# Side-chain swaps in a minibinder for Cmr5

The target is CRISPR type III-B/RAMP module-associated protein Cmr5.

Target sequence: MLRSLEQERAKYAWECIQEVKEEGEELQKNYNSYVKKAPTLIQTNGLPNALAFYYNRRKREKAYELLYKHIADWNQVKRIRGDKEFLLWIVEDASSMDVFQVTGEVIALLNWMKRFAEAELKGEET

Starting binder sequence: NELDLSEEELEEPSEVQFSVFDKFMKSDDDDDEELIEALKALNTEYSNQVVLEYAKIAVKKDLKNQ

This is the structural model for those sequences.
């Protein structure tokens, strides 16, 4: 069955959110908040710095670990990056054009993930 | 296999920068203009390069220890 890229993006985003939904309420609230804010952090400070931050905090909060994993495992990111670990690829191999392309794929994914997170995950009204 | 989290935290090149990220990510207000302006003020090329070099070291260390 053929699908548009937008359909593939939505399908993957849904699957990521369903994975988070299996977690406890506190993790869901944190992930929901973080995925809503991720596009702004990326747009103001760039994808490489945002990923470094999520990776740095992953042992403190599983929500950051899951967010990093979901971004890194997206097929459109892997298509550009290949099999190398994401941050290593960014530092060692990626050109500026590669980072620009991957950033676009990540933002488009995050927009779907925000919508499904808001609909499906526990959240805080603020 | 205990990790020395104090050493990794002390070696992070821009903990001030990441603390601003922490505040933004955990803010109750999605449109906090002061935090967003603080984020925009952090974006420098030098800071990005240093952060990424230390991130590379951390990733390689984790891969070796798994």
């Amino acid at each position: 069955m053929l699908r548009s890229l937008e359909q593939e993006r939505a399908k993957y985003a849904w699957e990521c959110i369903q994975e988070v939904k299996e977690e406890g309420e506190e993790l869901q609230k944190n992930y929901n908040s973080y995925v809503k804010k991720a596009p702004t952090l990326i747009q103001t400070n760039g994808l490489p710095n945002a990923l470094a931050f999520y990776y740095n905090r992953r042992k403190r909060e599983k929500a950051y670990e899951l967010l990093y994993k979901h971004i890194a495992d997206w097929n459109q990111v892997k298509r550009i990056r290949g099999d190398k670990e994401f941050l290593l690829w960014i530092v060692e191999d990626a050109s500026s054009m590669d980072v620009f392309q991957v950033t676009g794929e990540v933002i488009a994914l995050l927009n779907w993930m925000k919508r499904f997170a808001e609909a499906e995950l526990k959240g805080e009204e603020t | 296999n205990e990790l020395d989290l104090s050493e990794e935290e002390l070696e992070e090149p821009s903990e001030v920068q990441f603390s601003v990220f922490d505040k933004f990510m955990k803010s109750d207000d999605d449109d906090d203009e002061e935090l967003i302006e603080a984020l925009k003020a952090l974006n420098t090329e030098y800071s990005n390069q240093v952060v990424l070099e230390y991130a590379k070291i951390a990733v390689k260390k984790d891969l070796k220890n798994q």

Nothing here is measured: every structure and every change in binding is a computed prediction.

## Trial 1: A58L

Bearing A58L, the binder is predicted to bind about as strongly as before. In helix 3, alanine only grazes Cmr5's Y55, while leucine rests against both Y55 and N56. Losses elsewhere, including the salt bridge from binder E15 to target R57, may cancel that gain. The starting design remains the parent sequence.

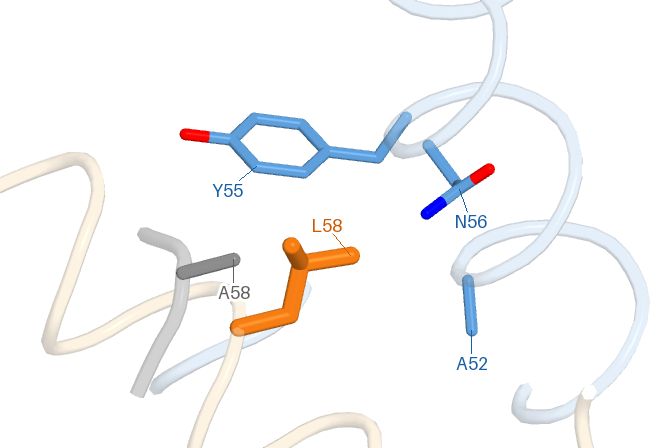
A58L beside target A52, Y55 and N56, with the old side chain gray, the new one orange and target residues blue. In every panel, a dashed line is a polar contact in that particular model; the discussion ignores those that don't recur across predictions.

## Trial 2: K40R

Introduced into helix 2, K40R is a predicted improvement for binding. Lysine and arginine are both positive and both lie against target T44. The difference may be indirect, since binder N43 now settles against target N45. K40R joins the parent sequence.

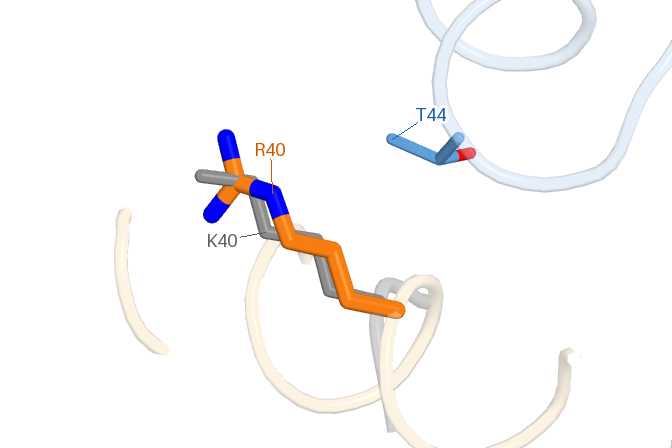
K40R next to target T44.

## Trial 3: D30F

I'd call D30F a loser for predicted binding. This loop aspartate forms salt bridges with target K36 and K37. Phenylalanine can lean on K37 but cannot pair with its charge, which seems a poor trade. The swap is dropped.

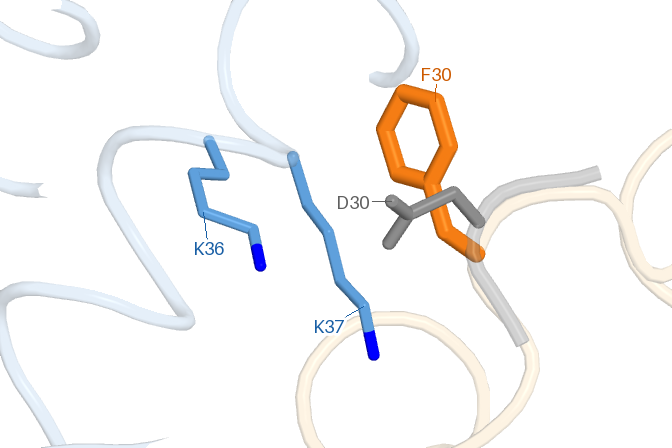
D30F with target K36 and K37.

## Trial 4: L39I

For this binder, L39I is modelled as binding-neutral. Isoleucine does what leucine does in helix 2, touching target L41 and T44 and keeping a backbone hydrogen bond to N45. The site apparently tolerates different branching at the same size. The parent sequence keeps L39.

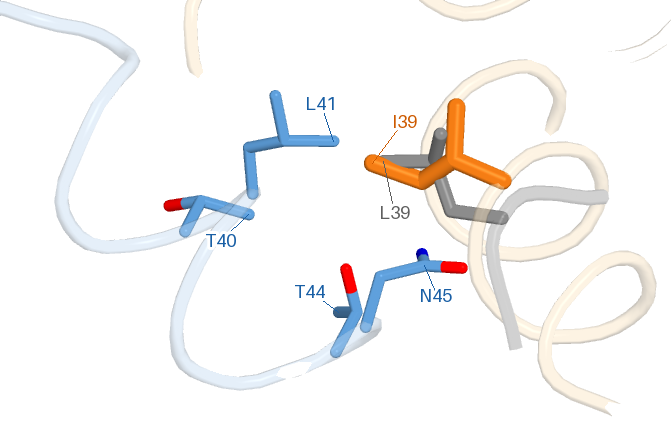
L39I among target T40, L41, T44 and N45.

## Trial 5: F21L

With F21L, the binder is expected to hold Cmr5 less strongly. The helix 1 phenylalanine spans target L41, N45 and F53, but leucine no longer reaches N45. Binder M25, L39 and V51 also lose contacts, suggesting that the shorter side chain loosens its surroundings. F21L is set aside.

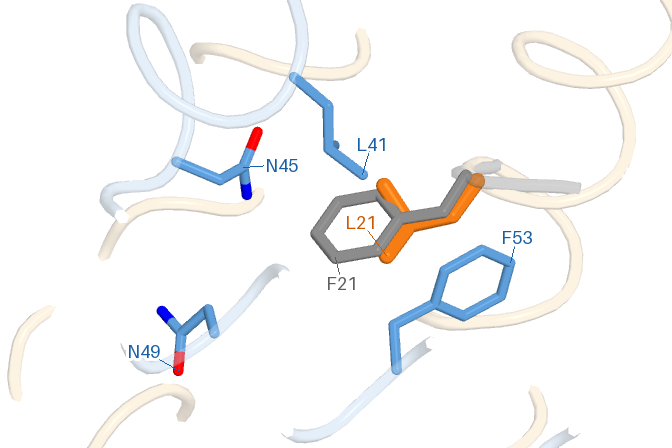
F21L facing target L41, N45, N49 and F53.

## Trial 6: F18N

Placed in helix 1, F18N is a setback for computed binding. The ring covers target A52, F53 and N56, whereas the small, polar asparagine meets only F53. Less buried surface is the likely cost, along with the lost salt bridges of binder E15. F18 stays.

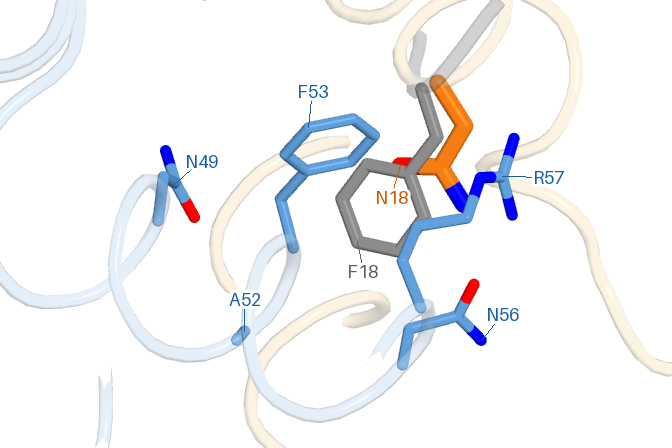
F18N near target A52, F53, N56 and R57.

## Trial 7: M25I

Going by the prediction, I'd count M25I as a loss. From helix 1, methionine threads among target Y34, K37, F53 and Y54. Isoleucine adds a backbone hydrogen bond to K37 but gives up packing against K37 and Y54, probably because it is shorter and branched. The parent sequence keeps M25.

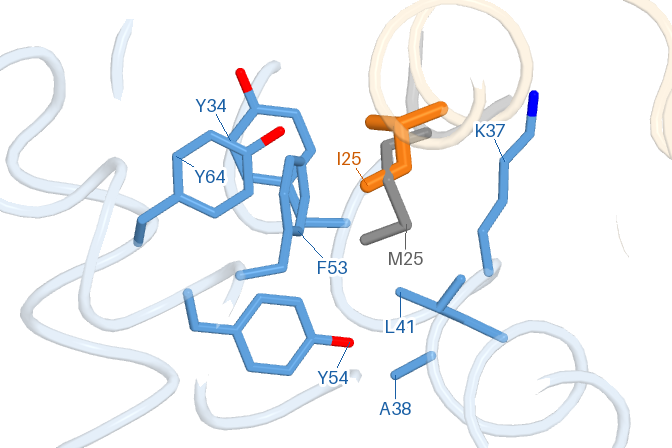
M25I among target Y34, K37, F53 and Y54.

## Trial 8: E15W

For this binder, E15W makes no clear difference to predicted binding. The helix 1 glutamate pairs with target R57 and R60, while tryptophan finds no lasting contact. Binder F21 gains contact with target N49, but the contacts do not really explain why losing the salt bridges costs so little. The swap is not kept.

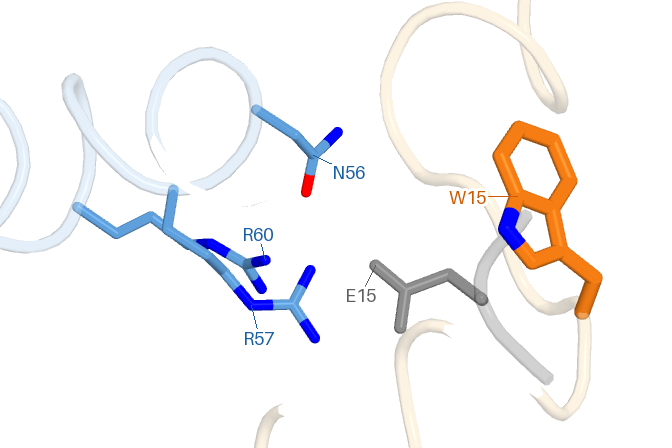
E15W alongside target N56, R57 and R60.

## Trial 9: L39W

Carrying L39W, the binder is predicted to bind far less strongly. Tryptophan stays against target L41 but leaves T44 to lie against N45 and F53. Binder helix 1 rearranges its contacts, with E15 losing its salt bridges and F18 leaving target A52. Since isoleucine is tolerated here, excess bulk is the likely problem. L39 stays.

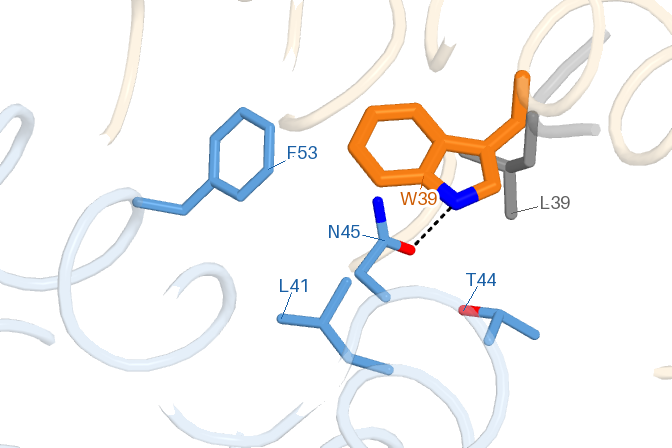
L39W with target L41, T44, N45 and F53, the old binder overlaid on the new pose.

## Trial 10: F21M

Introduced into this binder, F21M is a large improvement in predicted binding. Methionine touches target L41, N45 and F53, as phenylalanine does. Nearby, binder M25 gains contact with target Y64, and binder D22 trades its salt bridge with target R57 for a hydrogen bond to Y64, drawing close to the like-charged E61. A flexible chain may let helix 1 settle better while keeping the reach that leucine lacks. The parent sequence now carries F21M/K40R.

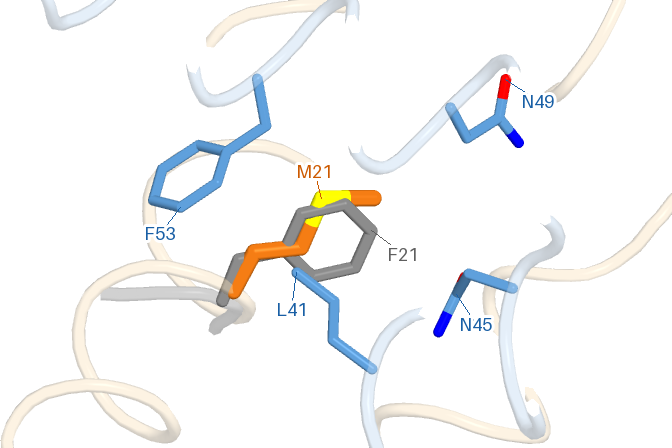
F21M facing target L41, N45, N49 and F53.

## Trial 11: L52Q

I'd call L52Q a heavy loser for modelled binding. This helix 3 leucine sits on a nonpolar patch formed by target P48 and V91, and glutamine merely brushes V91. Its amide is probably ill suited to side chains that offer no hydrogen bonds. The swap is discarded.

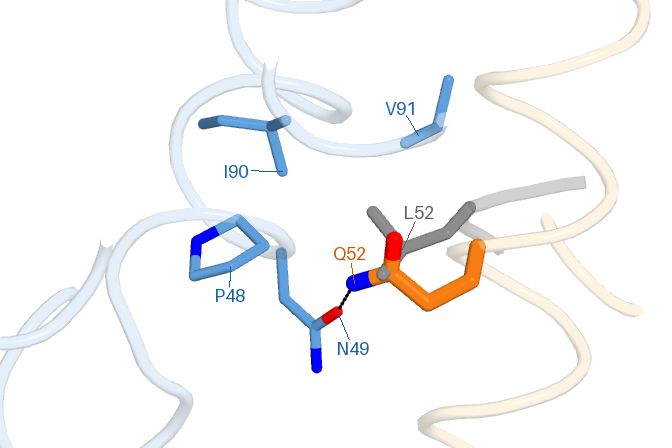
L52Q by target P48, N49, I90 and V91.

## Trial 12: D30F

In the F21M/K40R parent sequence, D30F greatly hinders predicted binding. Here aspartate only skims target K37, and phenylalanine makes fuller contact with it. Binder E15 loses its salt bridge to target R60, but the contacts hardly account for so large a drop. As before, a greasy ring may be out of place beside the lysines. D30 stays.

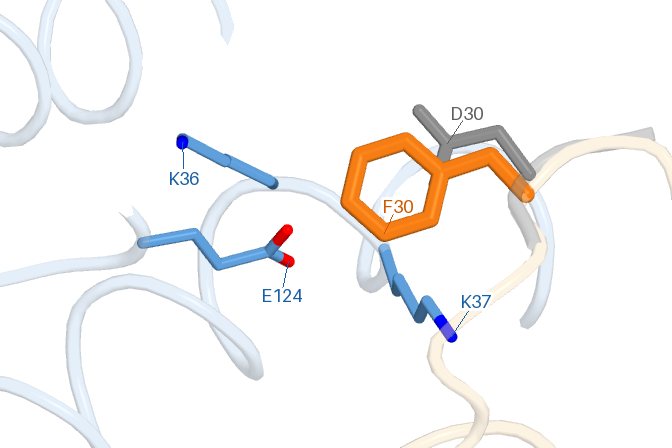
D30F with target K36, K37 and E124.

## Trial 13: E15L

Bearing E15L, the binder is expected to bind much more weakly. Leucine gives up the salt bridges to target R57 and R60 and makes no stable contact in return. Tryptophan loses them too, harmlessly, in the earlier parent sequence, so charge cannot be the whole story. The background may matter: here binder D22 also loses the hydrogen bond to target Y64 that comes with F21M. E15 is retained.

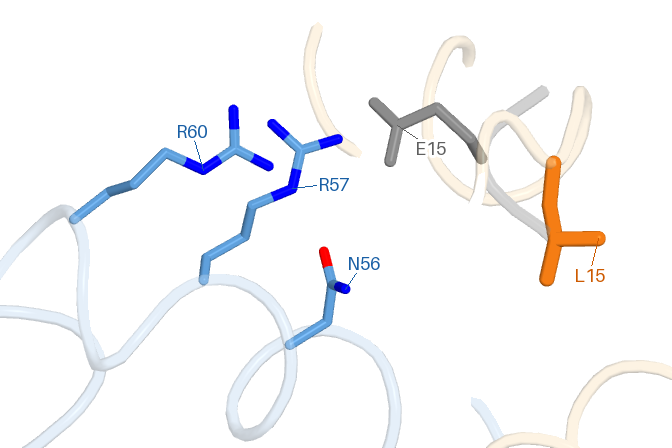
E15L alongside target N56, R57 and R60.

## Trial 14: D22A

Made in helix 1, D22A is a major setback for computed binding. Alanine still touches target F53 and removes a negative charge from beside target E61, but it cannot hydrogen bond to Y64. That bond seems to outweigh the repulsion, though binder E15 also loses its bridge to target R57. The parent sequence keeps D22.

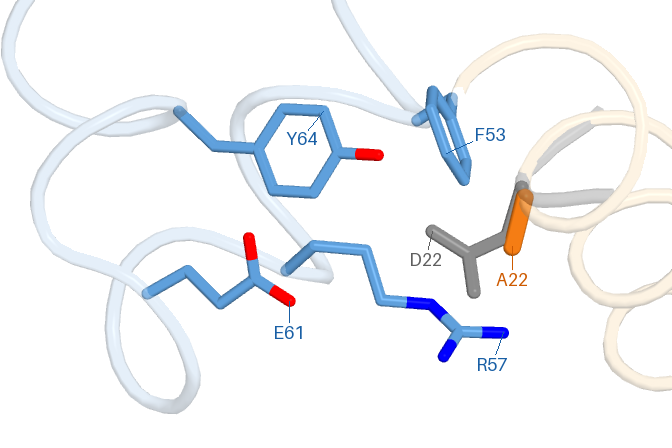
D22A amid target F53, R57, E61 and Y64.

## Trial 15: P13R

I'd call P13R a winner for predicted binding. Neither residue makes lasting contact with Cmr5, so the effect looks indirect. Replacing rigid proline may ease the start of helix 1, or a positive charge may benefit this acidic binder. Farther off, binder D30 regains a salt bridge with target K36. The parent sequence becomes P13R/F21M/K40R.

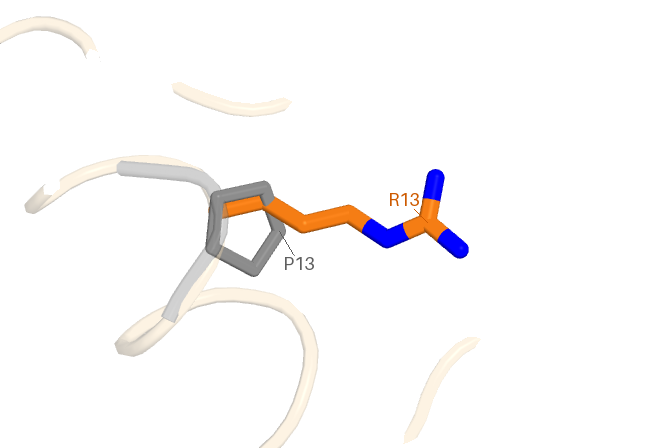
P13R, with no target residue near enough to draw.

## Trial 16: R40K

For this binder, R40K is predicted to be neutral. Arginine now only grazes target T44, and lysine sits more fully against it without a clear benefit. Arginine's earlier advantage apparently depends on the rest of the sequence. R40 stays.

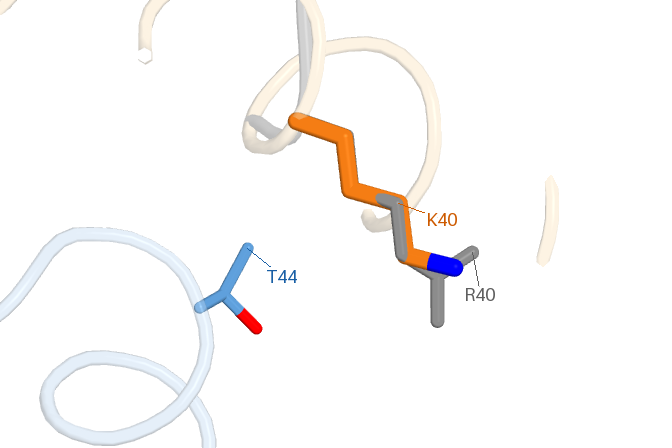
R40K next to target T44.

## Trial 17: D29Q

With D29Q, the binder's modelled strength is about unchanged. Either residue in this loop position makes a backbone hydrogen bond to target K37, which may be why the side chain matters little. The swap is not carried forward.

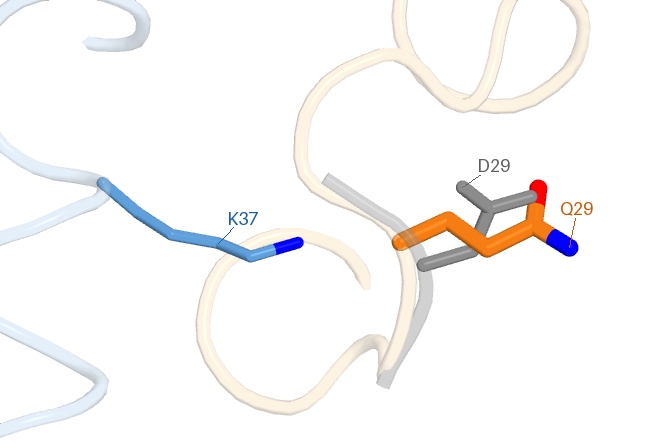
D29Q beside target K37.

## Trial 18: L42M

Introduced into helix 2, L42M is a neutral change for predicted binding. Both nonpolar side chains make only glancing contact with target N45, so there seems little to gain or lose. L42 stays.

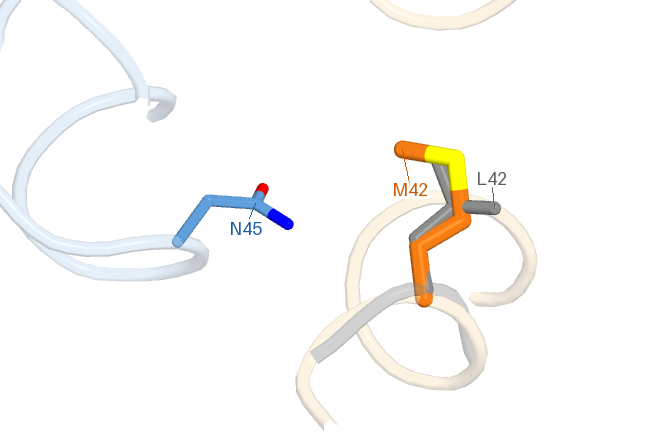
L42M near target N45.

## The design with P13R/F21M/K40R

The best design carries P13R/F21M/K40R. It is predicted to bind far better than the starting binder, and its interface is modelled with confidence.

Final binder sequence: NELDLSEEELEERSEVQFSVMDKFMKSDDDDDEELIEALRALNTEYSNQVVLEYAKIAVKKDLKNQ

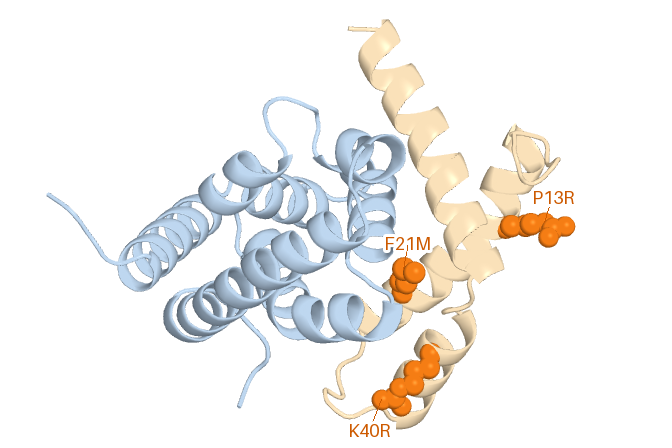
The final complex, with Cmr5 pale blue, the binder pale orange and the P13R/F21M/K40R side chains as orange spheres.

## What Cmr5 wants from a binder

The predictions favor nonpolar side chains with enough reach around target L41 and F53. On the binder, that means phenylalanine at 18, flexible methionines at 21 and 25, and leucine or isoleucine at 39. Binder L52 covers another nonpolar patch, at target P48 and V91.

Around that core they favor acidic binder residues: E15 facing target R57 and R60, D22 bonding to target Y64, and D30 beside target K36 and K37. Helix 3 adds contacts that no swap tests, including binder V59 against target Y55, L87 and L88, and salt bridges from binder K60 and D62. Away from the contacts, arginine is preferred to proline at binder position 13, while its advantage at 40 depends on context.

The predictions argue against shorter, branched side chains at binder positions 21 and 25, polar amides at 18 and 52, and bulky rings at 30 and 39. With M21 in place, they also strongly disfavor leucine at 15 and alanine at 22.